# Mutations in a minibinder against a DUF2285 protein

The target is a DUF2285 domain-containing protein from Alphaproteobacteria.

Target sequence: MANSPISDLAPDGPDLTAYDRDQMSTYLRLIDAADDGADWREAVEIIFGVDPNADLERARATYDSHLARARWISARGYQSLVWPKA

Starting binder sequence: SRMAKGFAAFVIIQEGKEFSKKKGVDPEEFEKVVEEHKDELVKEFIEELRNHPGEDMFDALFSAFEKVKERN

Modelled complex:
Amino acid sequence: MANSPISDLAPDGPDLTAYDRDQMSTYLRLIDAADDGADWREAVEIIFGVDPNADLERARATYDSHLARARWISARGYQSLVWPKA
Amino acid sequence: SRMAKGFAAFVIIQEGKEFSKKKGVDPEEFEKVVEEHKDELVKEFIEELRNHPGEDMFDALFSAFEKVKERN
């Protein structure tokens, strides 16, 4: 029932925000799509519900900022751990 | 994937204290599961996030924690 609105731009600060916590599934989906080589236009439409044809520059900014944020969070998590290899 | 593991790790390590408080989980018990069953916990948490888009991340982690605890 509760909805988490998507911002045009993801946060870019050094600390996790409430928005980031609400969007963890979205960030994971973006990473998965990028790993699969999906077209950014398709990814932004499917994951965010944003029509890239309505405003291409805005849609690209939404995609780029959220993917960069997702990658930044993942990199910080990896740096914070000393995980032995299997 | 490595990127998905980083996500799970970030939440588990950086948010574990707040998670334990909010969900009423003993912090020592949570830390023990992380120490002893980290790969399983990471796997279950990623599965929860993928299977339930939009689910609160603490609810997803709680589900994963309970599953790992039940198996061990």

All structures and effects on binding here are computed, and none has been measured.

## S1T/D39E

Binder S1 grazes target D35, and binder D39, in helix 3, grazes target W83. The pair S1T/D39E is predicted to be tolerated. T1 lightly touches target D32 and D35, while E39 has no stable contact. Both mutations conserve the chemistry of peripheral positions, and the starting design remains the reference, the best so far.

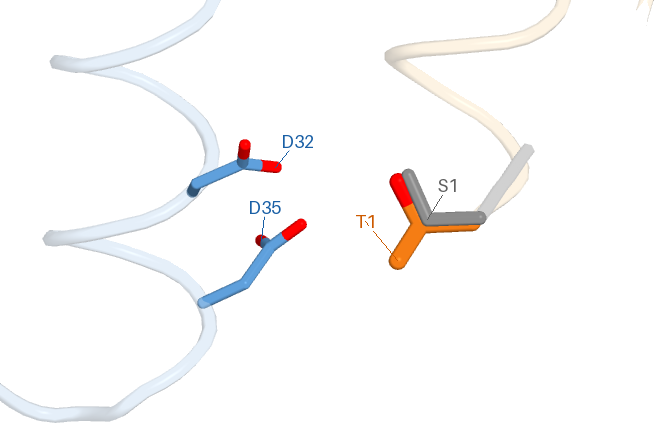
S1T is shown with target D32 and D35, with the old side chain gray, the new one orange and target residues blue. Dashes in these pictures mark polar contacts in a single prediction; only those that persist from model to model count as bonds in the text.

## R2K

In binder helix 1, R2 rests against target Y78. Predicted binding is unchanged with lysine, and the reference stands. K2 also rests on Y78, suggesting that either long, positive side chain suits this ring.

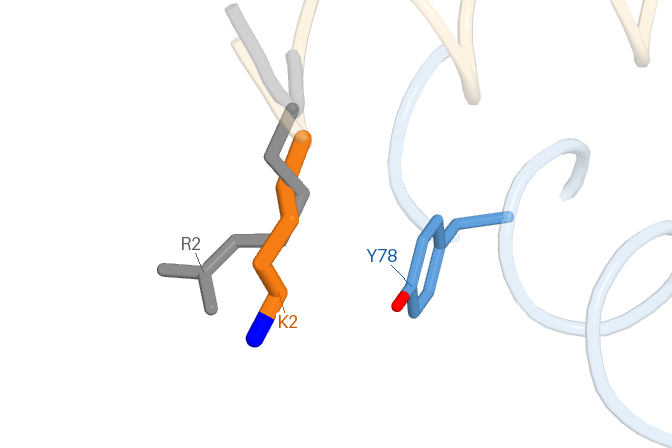
R2K is shown with target Y78.

## E31K/A60Q

Neither binder E31, in helix 2, nor A60, in helix 4, contacts the target consistently. With E31K/A60Q the modelled interaction gets stronger, and this candidate becomes the reference. K31 has no stable contact here, and Q60 only brushes target S25. Binder E15 gains packing against target R21, while binder M3 and F7 lose target I31 and A70, respectively. These shifts neither explain the gain clearly nor single out one mutation.

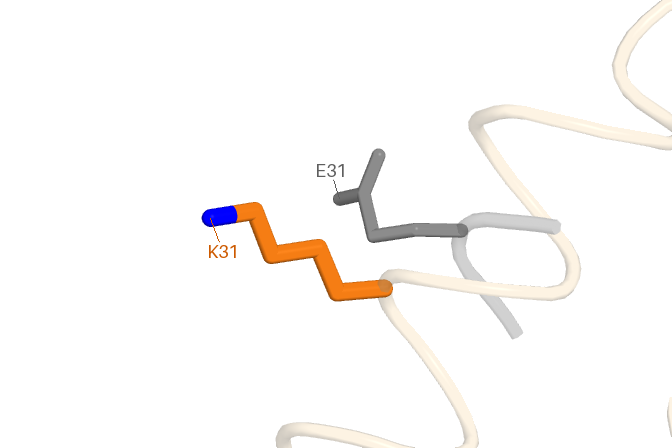
E31K is shown with no target residue near enough to draw.

## K38Q

Binder K38, in helix 3, lies against target L81. Glutamine leaves predicted binding about the same and is not adopted. Q38 only skims L81, so the lysine's packing appears dispensable.

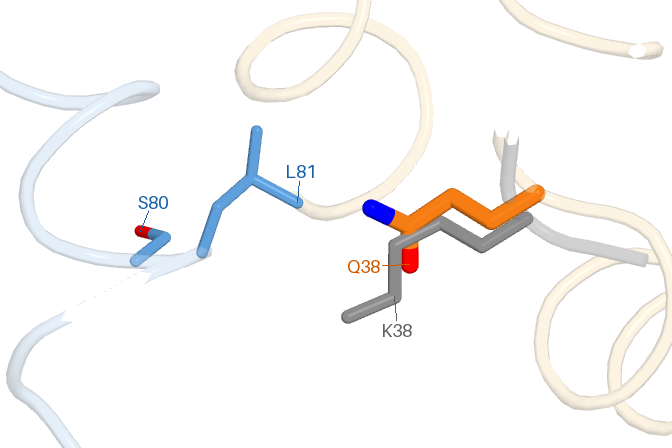
K38Q is shown with target S80 and L81.

## F10R/L49S

Binder F10, in helix 1, nestles among target L16, I73, R76 and G77. Binder L49, in helix 3, meets target M24 and L28 and makes a backbone hydrogen bond to S25. Together, F10R/L49S is predicted to be damaging and is dropped.

R10 contacts target W72, I73 and L81, hydrogen bonding to the backbone of the first two. S49 adds a hydrogen bond to target S25 but loses L28. The new polar bonds probably fail to repay the lost hydrophobic packing, though neither mutation is tested alone.

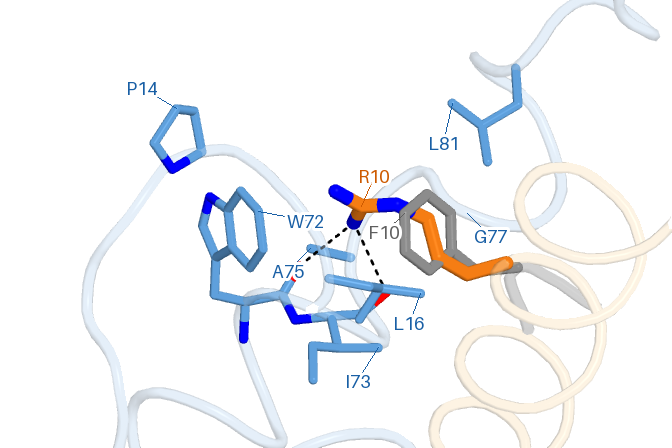
F10R is shown with target P14, L16, W72, I73, A75, G77 and L81.

## Q14M

Binder Q14, in helix 1, makes only glancing contact with target L16. Predicted binding is weaker with methionine, so glutamine stays. M14 brushes target R76 and S80, and among other shifts, binder M3 and E15 lose packing against target S74 and R21. A hydrophobic side chain may be poorly suited to a position that buries so little against the target.

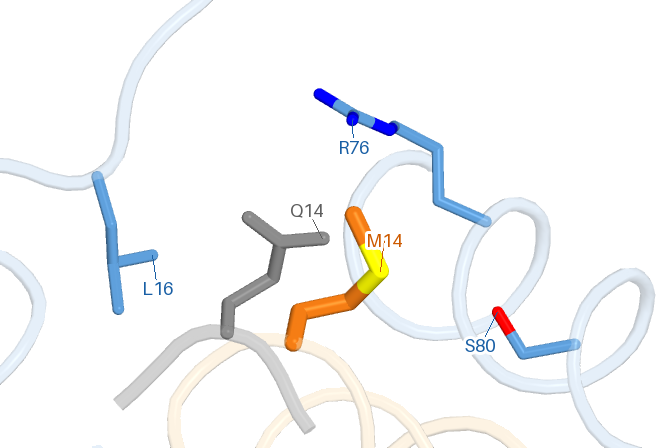
Q14M is shown with target L16, R76 and S80.

## F7R

Binder F7, in helix 1, is surrounded by target M24, Y27, I31, I73 and S74. Arginine is predicted to be severely damaging, and the reference is retained. The candidate cannot be placed reliably on the target, so its contacts are unknown. The likely cause is a charge replacing an aromatic ring in a largely nonpolar pocket.

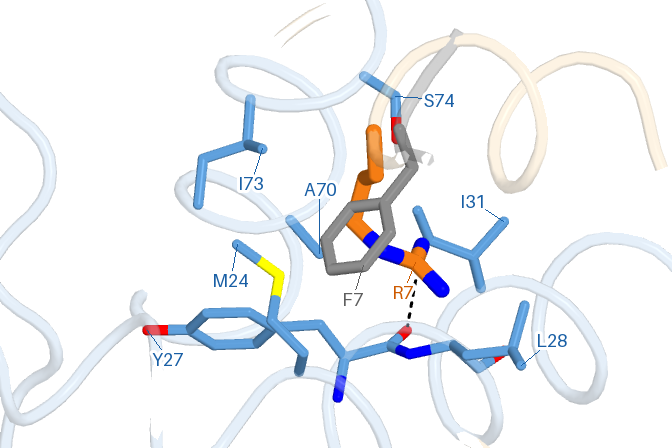
F7R is shown with target M24, Y27, L28, I31, A70, I73 and S74.

## M3A

Binder M3, early in helix 1, leans on target R71 and S74 and makes a backbone hydrogen bond to S74. Alanine is predicted to be tolerated, although it is not carried forward. A3 loses the packing but keeps the hydrogen bond, which suggests that the methionine side chain contributes little.

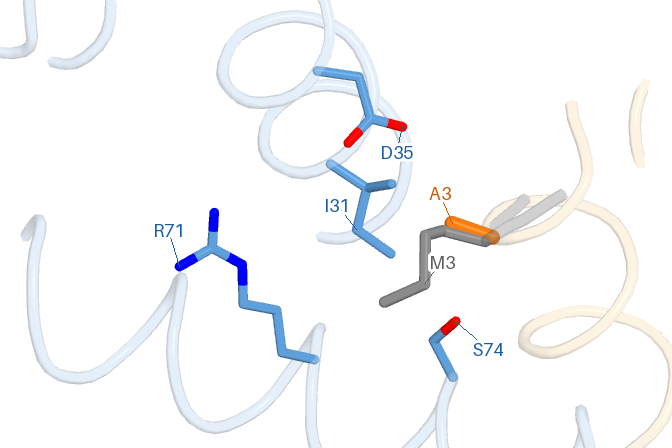
M3A is shown with target I31, D35, R71 and S74.

## M3S/M57W

This candidate changes binder M3, against target R71 and S74, along with binder M57, which reaches from helix 4 to target R21 and M24. The modelled interaction gets weaker, and both methionines stay. S3 keeps the backbone bond and meets target I31, while W57 keeps target R21 but loses M24. Binder E15 also loses its packing against R21. Since alanine is tolerated at position 3, the bulky tryptophan is the likelier cause, but serine could also destabilize the helix.

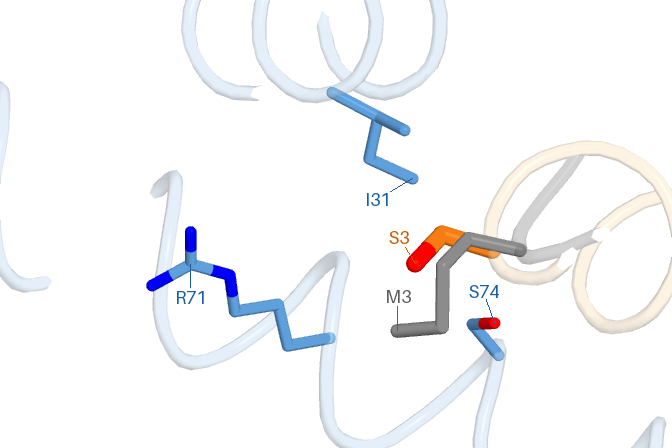
M3S is shown with target I31, R71 and S74.

## F58Y

Binder F58, in helix 4, just reaches target R21. Tyrosine is predicted to be advantageous and enters the reference. Y58 touches R21 just as lightly. Elsewhere, binder E35 gains a hydrogen bond to target W83, and binder M3 loses packing against target S74. The added hydroxyl may suit a partly exposed site, but the local contacts do not explain the gain.

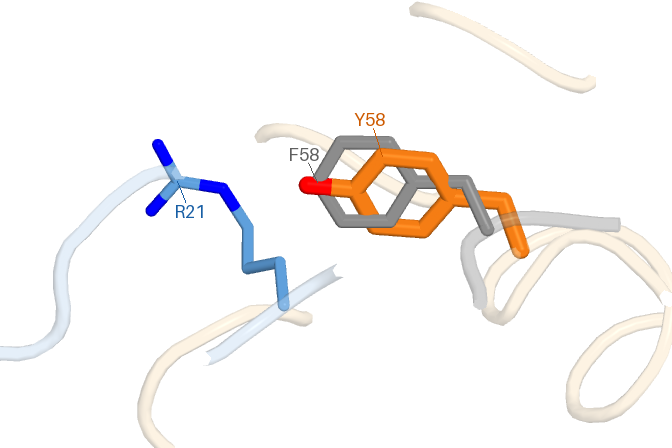
F58Y is shown with target R21.

## I13G/F62K

Binder I13, in helix 1, presses against target W83, whereas binder F62, in helix 4, has no lasting target contact. Predicted binding is weaker for I13G/F62K, which is set aside. G13 hardly reaches W83, K62 makes no stable contact, and the bond from binder E35 to W83 disappears. Glycine removes packing and tends to loosen helices, while lysine might disturb the binder's own core, so either could be responsible.

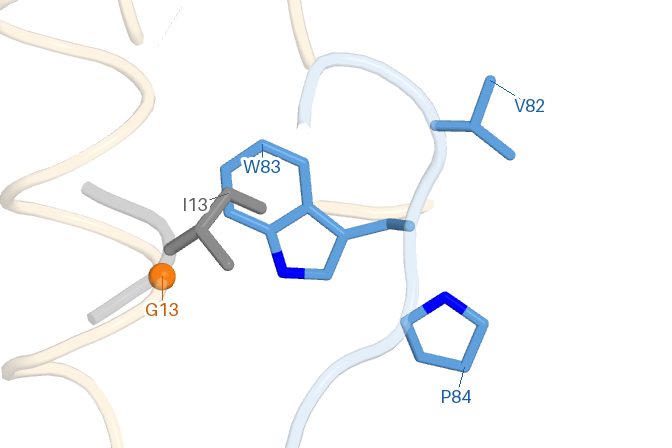
I13G is shown with target V82, W83 and P84.

## V34A

From helix 2, binder V34 also meets target W83. Shortening it to alanine makes the modelled interaction weaker, so valine stays. A34 retains only marginal contact, and binder E35 again loses its hydrogen bond to W83. Valine's two methyl groups probably help seat the tryptophan ring.

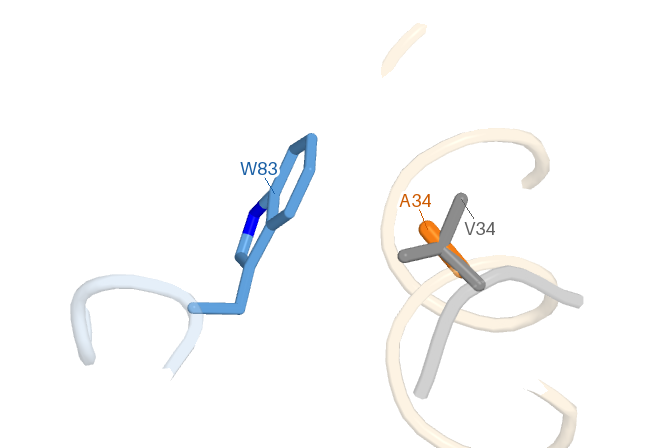
V34A is shown with target W83.

## K5Y/G16A

Binder K5 and G16 both lie in helix 1 without consistent target contacts. With K5Y/G16A, predicted binding is stronger, and both mutations are carried forward. Y5 brushes target Y78 and A16 sits against target W83, although the bond from binder E35 is lost. Alanine offers a small nonpolar surface and favors a helix more than glycine does, but its share of the gain cannot be separated from the tyrosine's.

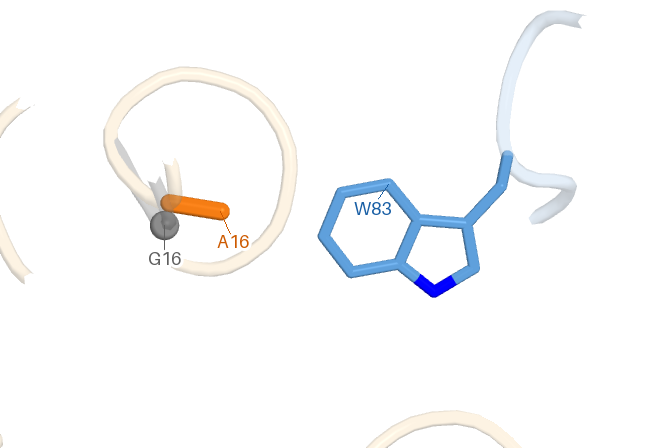
G16A is shown with target W83.

## K31I

In the current reference, binder K31 lies along target W83. Isoleucine is predicted to be damaging and is not kept. Binder I31 has no stable target contact. Binder A16 also loses target W83, binder I13 loses target L81, and binder R2 loses a backbone bond to target Y78. Lysine's long, flexible chain may reach a ring that the shorter, branched isoleucine cannot.

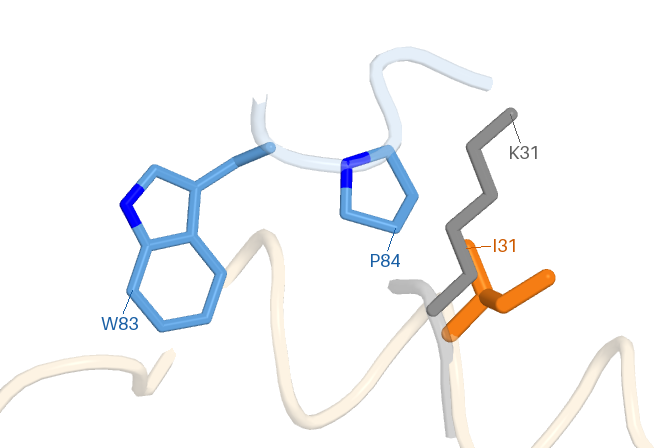
K31I is shown with target W83 and P84.

## A9V

Binder A9, in helix 1, sits loosely beside target G77 and L81. The modelled interaction gets stronger with valine, and this candidate becomes the reference. V9 fits against G77, while binder Y5 settles onto target Y78 and binder K17 onto target A86. Because glycine has no side chain, it plausibly leaves a hollow that valine fills better than alanine.

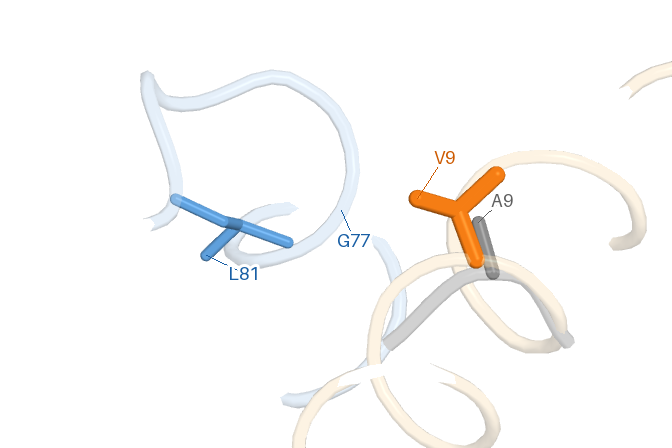
A9V is shown with target G77 and L81.

## I13L/P53D

Binder I13 now contacts both target L81 and W83, and binder P53, in a loop, skims target M1, N3 and S25. Predicted binding is much weaker with I13L/P53D, so the reference stands. L13 keeps W83, but both it and binder F10 lose L81. D53 lies against target S25, hydrogen bonds to N3 and forms a salt bridge with R29. Lost packing around L81, a loop no longer stiffened by proline, or both may outweigh these additions.

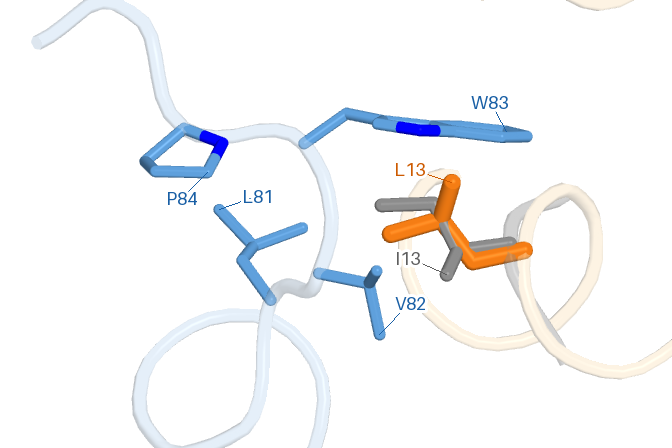
I13L is shown with target L81, V82, W83 and P84.

## K5Y/A9V/G16A/E31K/F58Y/A60Q

The best design overall is the reference established by A9V, which carries these six mutations. Its predicted binding is far stronger than that of the starting design, and its interface is modelled with confidence.

Final binder sequence: SRMAYGFAVFVIIQEAKEFSKKKGVDPEEFKKVVEEHKDELVKEFIEELRNHPGEDMYDQLFSAFEKVKERN

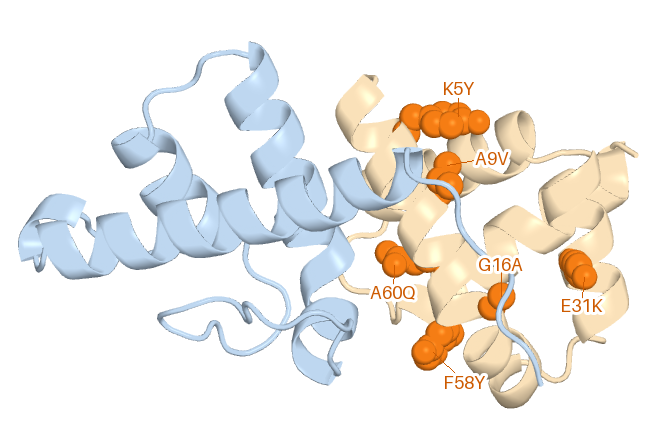
The final complex is shown with the target pale blue, the binder pale orange and side chains that differ from the start as orange spheres.

The predictions favor a binder whose first helix presents a nonpolar face, with F7 in the pocket around target M24, Y27, I31 and I73, F10 between target L16 and L81, and V9 against target G77. They also favor surrounding target W83 with binder I13, A16, F30, K31 and V34. Shape appears to matter there, since valine is preferred to alanine at position 34 and lysine to isoleucine at 31. Binder V11, L49 and M57 cover target M24. Binder E15 and R50 form salt bridges with target R21 and D32, although no candidate tests them.

Binder positions 1, 2, 38 and 39 accept the polar replacements tried, and position 3 accepts alanine. The predictions argue against arginine at position 7, methionine at 14, and reduced packing around target L81 and W83. Both candidates that give up hydrophobic contacts while adding hydrogen bonds at the mutated sites have weaker predicted binding, so the favored course is to preserve close nonpolar fit before adding polar contacts.